# Nanobody variants against a phage tail assembly protein

The target is a phage tail assembly protein from Eubacteriales.

Target sequence: MQKIKINGKEYNISFNFGVIKRVTKECNCTTPEMIAKLSEGDLDIISSVLYHGIKPNHPDFEQKEVDALSLVELFASFNTIGQLMNNSMPKADTSKKTPKKKK

Starting nanobody, numbered sequentially along its chain: DVQLVESGGGLVQAGGSLRLSCAASGFTVRSSISYWGRQAPGKGREWVSGILGKEGNTAYASSVKGRFTISRDNAKNTLYLQMNNLKPEDTALYYCARFGPRNGRFYDYWGQGTQVTVSS

Predicted structure:
Amino acid sequence: MQKIKINGKEYNISFNFGVIKRVTKECNCTTPEMIAKLSEGDLDIISSVLYHGIKPNHPDFEQKEVDALSLVELFASFNTIGQLMNNSMPKADTSKKTPKKKK
Amino acid sequence: DVQLVESGGGLVQAGGSLRLSCAASGFTVRSSISYWGRQAPGKGREWVSGILGKEGNTAYASSVKGRFTISRDNAKNTLYLQMNNLKPEDTALYYCARFGPRNGRFYDYWGQGTQVTVSS
Repeated sequence: MQKIKINGKEYNISFNFGVIKRVTKECNCTTPEMIAKLSEGDLDIISSVLYHGIKPNHPDFEQKEVDALSLVELFASFNTIGQLMNNSMPKADTSKKTPKKKK
Repeated sequence: DVQLVESGGGLVQAGGSLRLSCAASGFTVRSSISYWGRQAPGKGREWVSGILGKEGNTAYASSVKGRFTISRDNAKNTLYLQMNNLKPEDTALYYCARFGPRNGRFYDYWGQGTQVTVSS
């Protein structure tokens, strides 16, 4: 669980299976599609990750707080989002999509 | 490998202009989250400006808004920062960065930086 600032307030944000399930349902996409859209800076995916990642830890948190986020604050959030993704998802070994290379 | 190489820094008098370049390889700037940051001597890193998404949405720190313009040339895979009306407080090492996946994990990747020095 990580901390993130939105509009000067600090929130606890999580990224677990439940968050992935809700985000992918909202975008009507697969998990790989969600990850690709996130890496491209898709604002709808970013908004969905922030909302569903914060809401379970803060029952009074509302979508309008995410909607009020400036692009400046969004850029400040990417390091935290990256840490959440890296720590909460299974290790992805994309090198195994091709044969191992010998030196 | 992701590589970012900054250039275009130098010594300039207050009120002057510089254009920084960031040549990227190992990823496509068009479909990425990219930004410029800076670090003045003895201070922490400061985010300056970013560009994201295929439509190129931009954002600026309040200290540079109206003076700096971020852009990218997708054909050259290069990120730019046009800096106008430079002030001594803009003196810093400027670096470009890309946020995105590598080997299934998300990282910030930074260049070496290019020095900008603004004299009064």

All structures and binding outcomes here are computer predictions, not measurements.

## 1. S32->L and F99->T

Binder S32 in CDR1 grazes target S39 and E40, while F99 in CDR3 rests against target F78 and G82. Should we expect S32->L with F99->T to improve binding?

No, expect a steep decline, with no reliable bound structure. Losing the aromatic ring is a plausible cause, but neither mutation is isolated.

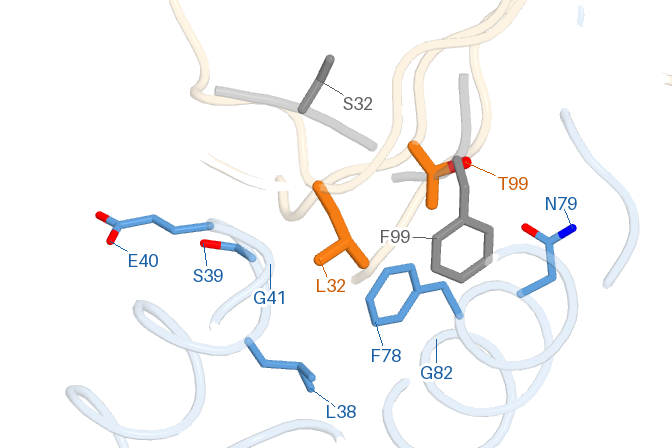
S32->L and F99->T near target S39, E40, F78 and G82, with old side chains gray, new ones orange and target residues blue. Each close-up shows one of several predicted models, with close polar atoms joined by dashes; the discussion ignores those that don't recur across predictions.

## 2. F99->L

Binder F99 lies against target F78 and G82. Is F99->L an improvement or a regression over the parent, the best design so far?

A predicted regression. Leucine keeps target F78 but loses G82, suggesting that the ring's reach matters as well as its hydrophobicity.

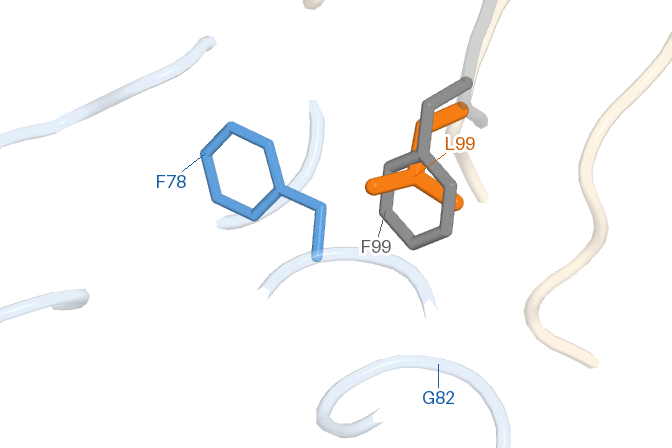
F99->L beside target F78 and G82.

## 3. S31->Y and L52->K

Binder S31 brushes target S39 and E40, and L52 in CDR2 nestles against target L43 and F75. Would ordering S31->Y with L52->K give you a better binder?

No, a much worse one is predicted, and its placement is uncertain. Lysine's charge probably suits those hydrophobic neighbors poorly, though tyrosine may contribute.

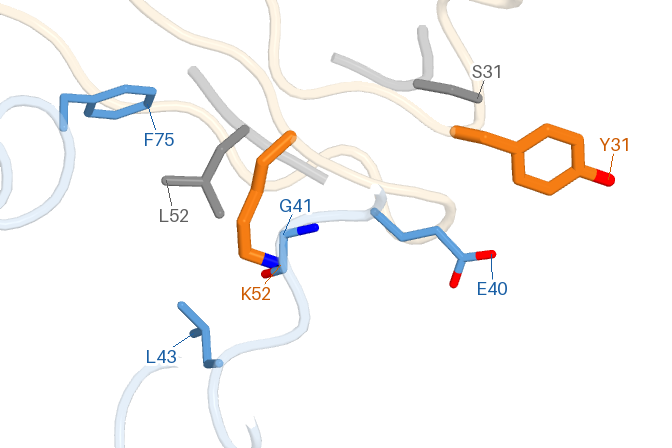
L52->K and S31->Y near target E40, G41, L43 and F75.

## 4. K54->R and G104->M

Binder K54 in CDR2 just reaches target E40, while G104 in CDR3 has no lasting contact. Could K54->R with G104->M tighten the hold?

No, the predicted hold stays similar, so the parent remains. Arginine finds no steady partner and methionine only skims target N86. Binder R105 and Y107 pick up target K91 and P99 respectively, while binder I33 loses target S39, apparently to little net effect.

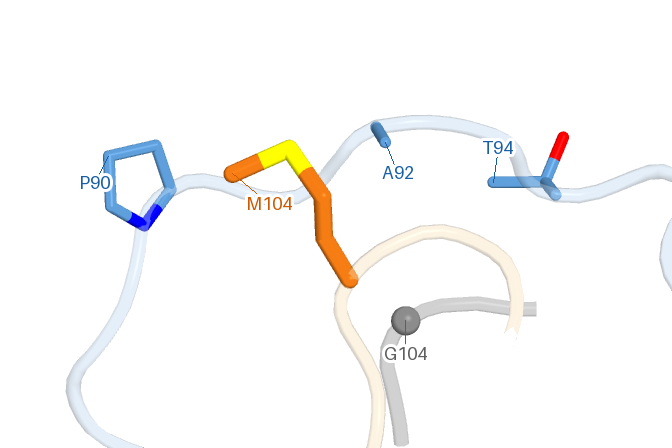
G104->M near target P90, A92 and T94.

## 5. G50->V and F106->M

Binder G50 in CDR2 grazes target F75. In CDR3, F106 sits among target I35, L38, S39, G82 and M85, its backbone hydrogen-bonded to target N86. Is the binder improved by G50->V with F106->M?

It appears not; predicted binding worsens sharply, and no dependable complex emerges. Valine may crowd target F75, or flexible methionine may replace the ring poorly.

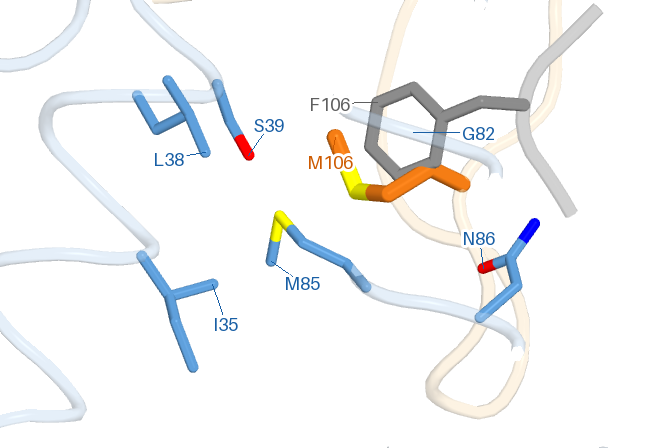
F106->M among target I35, L38, S39, G82, M85 and N86.

## 6. L52->Q and F106->T

Binder L52 meets target L43 and F75, and binder F106 covers the patch around target L38 and M85. If L52->Q and F106->T were made, would binding suffer?

Yes, it is predicted to suffer badly, leaving no trustworthy pose. Two hydrophobic side chains turn polar together, so either or both could be responsible.

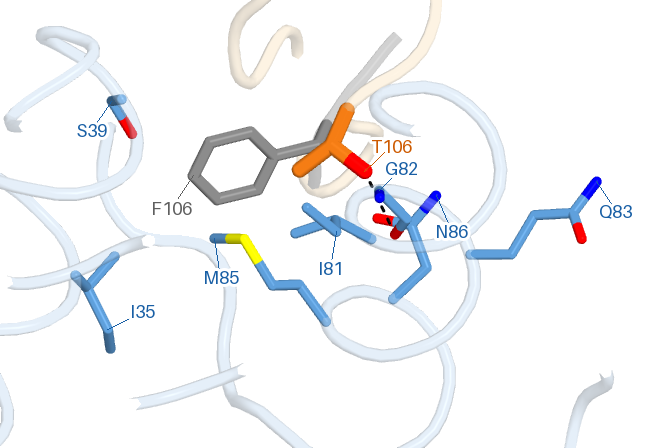
F106->T near target I35, S39, G82, M85 and N86.

## 7. S32->F

Binder S32 lightly touches target S39 and E40. Should we expect S32->F to help?

No, expect no meaningful change; the parent stays. The new ring settles against target S39 while binder F106 loses that contact, perhaps an even trade.

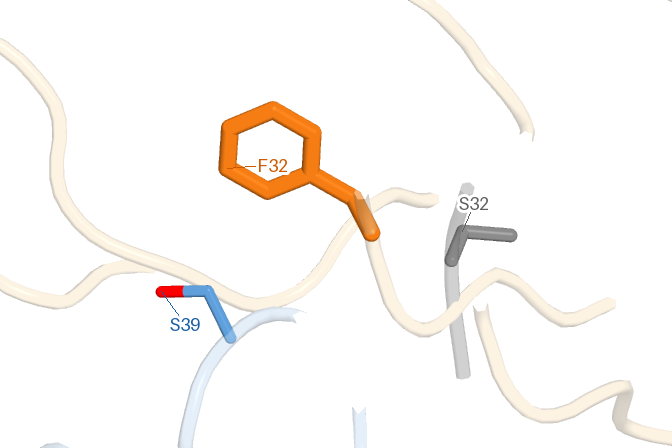
S32->F beside target S39.

## 8. G50->K

Binder G50 sits just within reach of target F75. Is G50->K an improvement or a regression?

A large predicted regression, without a credible binding arrangement. Glycine has no side chain, and a long, charged one probably takes up space that the target's ring needs.

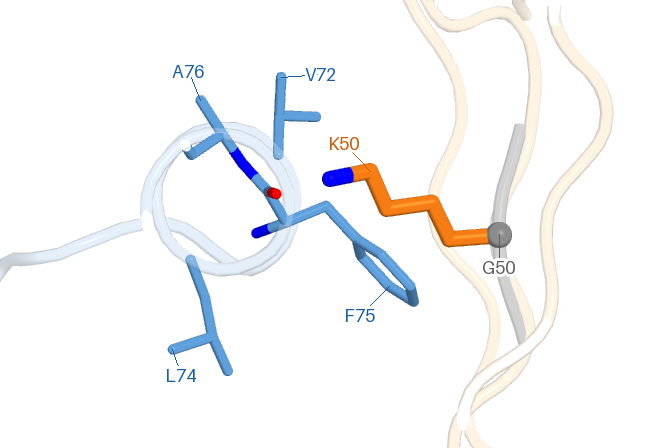
G50->K laid onto the parent's pose, near target V72, L74, F75 and A76.

## 9. Y35->H

Binder Y35 in CDR1 makes no consistent target contact. Would ordering Y35->H give you a better binder?

No, an equivalent one is predicted, and tyrosine stays. Histidine also lacks a steady partner. Binder R105 loses its hydrogen bond to the backbone of target N86, which suggests that bond is dispensable.

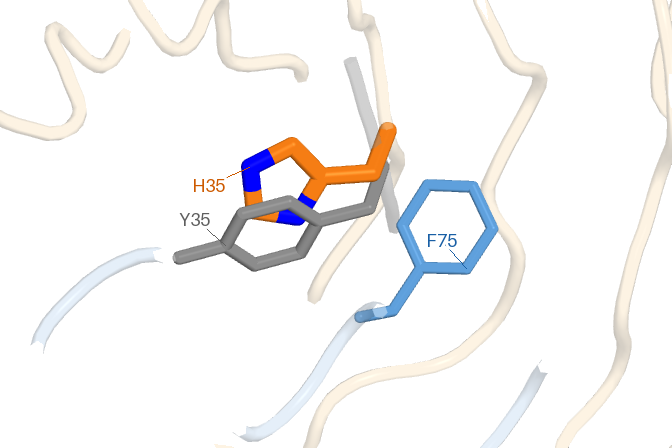
Y35->H near target F75.

## 10. F106->G

The ring of binder F106 spans target I35, L38, S39, G82 and M85. Could F106->G give a tighter hold?

No, the modelled hold is looser. Glycine merely brushes target N86, binder R105 lets go of that residue, and binder I33 loses target S39. Binder F99 gains target L38 and I81, and binder Y107 gains target M85, which may partly make up for the missing ring.

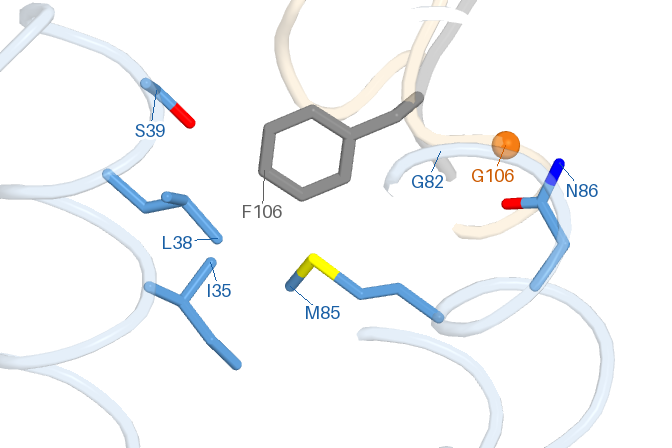
F106->G among target I35, L38, S39, G82, M85 and N86.

## 11. G50->L

Binder G50 makes only glancing contact with target F75. Is the binder improved by G50->L?

It appears not; computed binding falls steeply, with no convincing pose. Hydrophobic leucine fares like lysine and like the pair containing valine, pointing to bulk rather than charge as the problem.

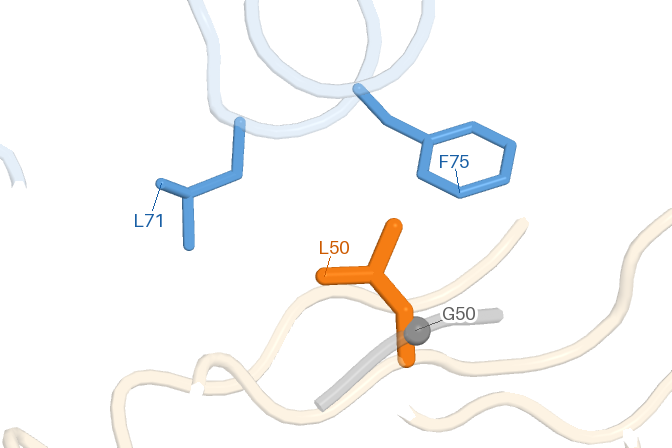
G50->L near target L71 and F75.

## 12. F106->W

Binder F106 contacts target I35, L38, S39, G82 and M85, all in helices. If F106->W were made, would binding suffer?

No, it is predicted to improve greatly, and this design becomes the parent. Tryptophan keeps those contacts except I35, along with the backbone hydrogen bond to target N86; binder I33 loses target S39. With no new partners, the contacts do not explain the gain, though the broader ring may fill the patch better.

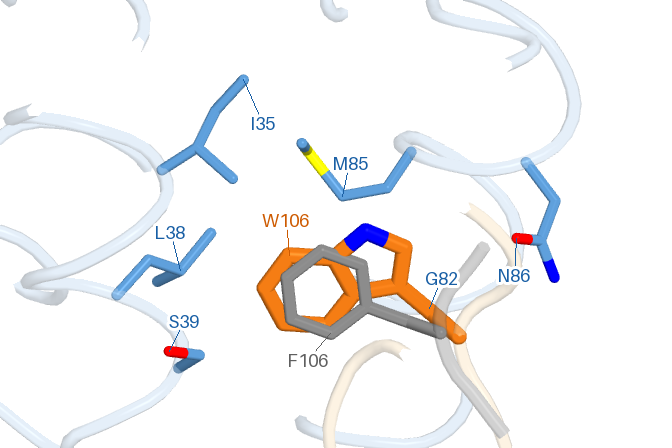
F106->W among target I35, L38, S39, G82, M85 and N86.

## 13. S34->L

Binder S34 in CDR1 skims target F75. If we add S34->L, should we expect improvement?

Yes, improvement is expected, and the mutation is carried forward. Leucine still only skims target F75, but binder G53 gains a backbone-to-backbone hydrogen bond with target E40. The benefit may be indirect, through how the loops sit.

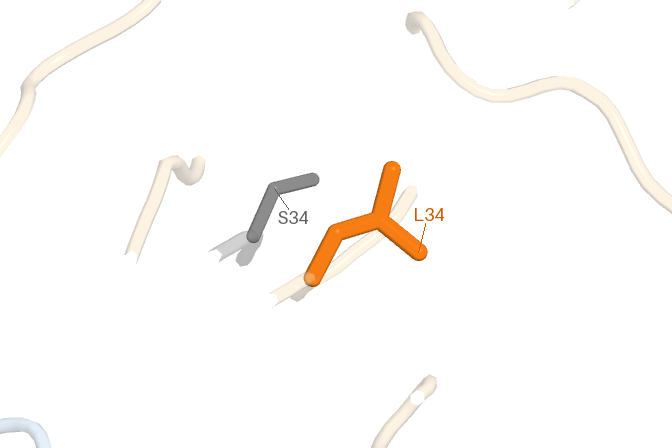
S34->L, with no target residue close enough to draw.

## 14. Y107->G and Y109->R

In the parent's CDR3, Y107 leans on target P99 and K100, while binder Y109 has no stable contact. Is Y107->G with Y109->R an improvement or a regression?

A predicted improvement, and both mutations are kept. Neither new residue steadily touches the target, but binder Y35 now meets target F75. The interface may settle differently, though neither mutation can take the credit alone.

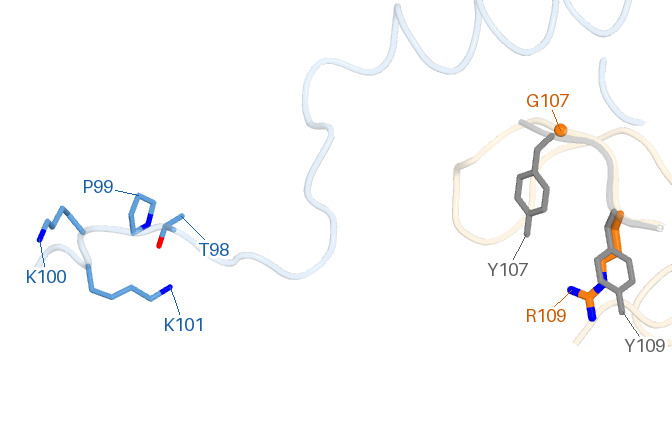
Y107->G and Y109->R near target T98, P99, K100 and K101.

## 15. F99->T and R105->K

Binder F99 presses against target F78 and G82, and binder R105 against target N86. Would ordering F99->T with R105->K give you a better binder?

No, a worse one is predicted, so the parent stands. Lysine retains target N86, but threonine reaches only target F78. Binder Y35 loses target F75, while binder I33 regains target S39. Losing target G82 echoes F99->L and implicates the missing ring, although lysine may share the blame.

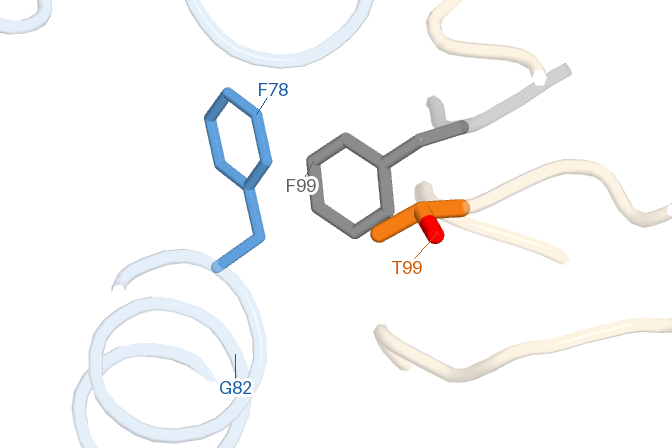
F99->T beside target F78 and G82.

## 16. S32->A

Binder S32 still grazes target S39 and E40. Could S32->A tighten the hold?

No, the computed hold stays similar, and serine is retained. Alanine makes the same faint contacts, suggesting that the hydroxyl adds little.

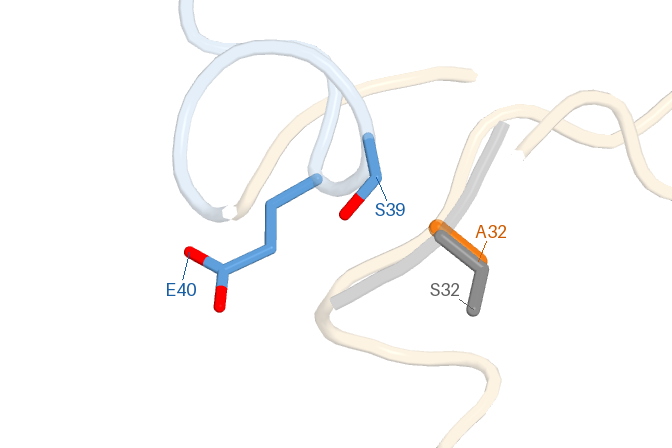
S32->A beside target S39 and E40.

## What this target wants from a binder

Design 14 is the best overall, combining S34->L, F106->W, Y107->G and Y109->R. It is predicted to bind far better than the start, with a confidently modelled interface.

Final sequence: DVQLVESGGGLVQAGGSLRLSCAASGFTVRSSILYWGRQAPGKGREWVSGILGKEGNTAYASSVKGRFTISRDNAKNTLYLQMNNLKPEDTALYYCARFGPRNGRWGDRWGQGTQVTVSS

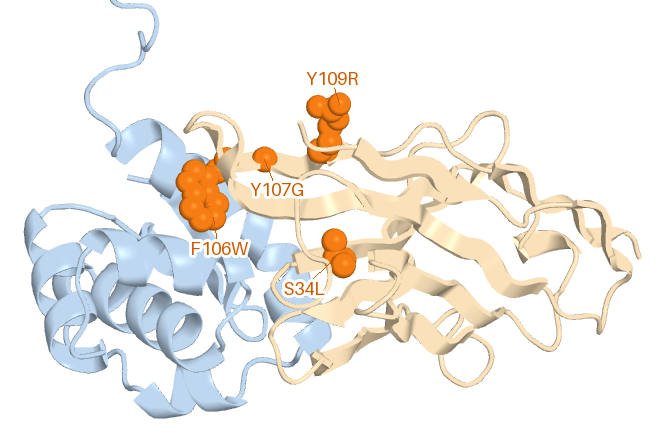
The whole final complex, with the target pale blue, the binder pale orange and side chains that differ from the start as orange spheres.

The predictions favor hydrophobic coverage of the target's helices. In the binder's CDR3, that means aromatic rings: tryptophan at 106 against target L38, S39, G82 and M85, and phenylalanine at 99 across target F78 and G82. Binder I33, Y35, W47, L52 and A59 surround target F75 with largely nonpolar surfaces. The backbones of binder G53 and W106 add hydrogen bonds to target E40 and N86 respectively.

The predictions also favor binder L34 and the G107/R109 pair, despite their scant direct contact, and tolerate serine, alanine or phenylalanine at binder position 32. They argue against adding bulk at binder G50, removing the rings at 99 or 106 and, on evidence from paired mutations only, making L52 polar or charged.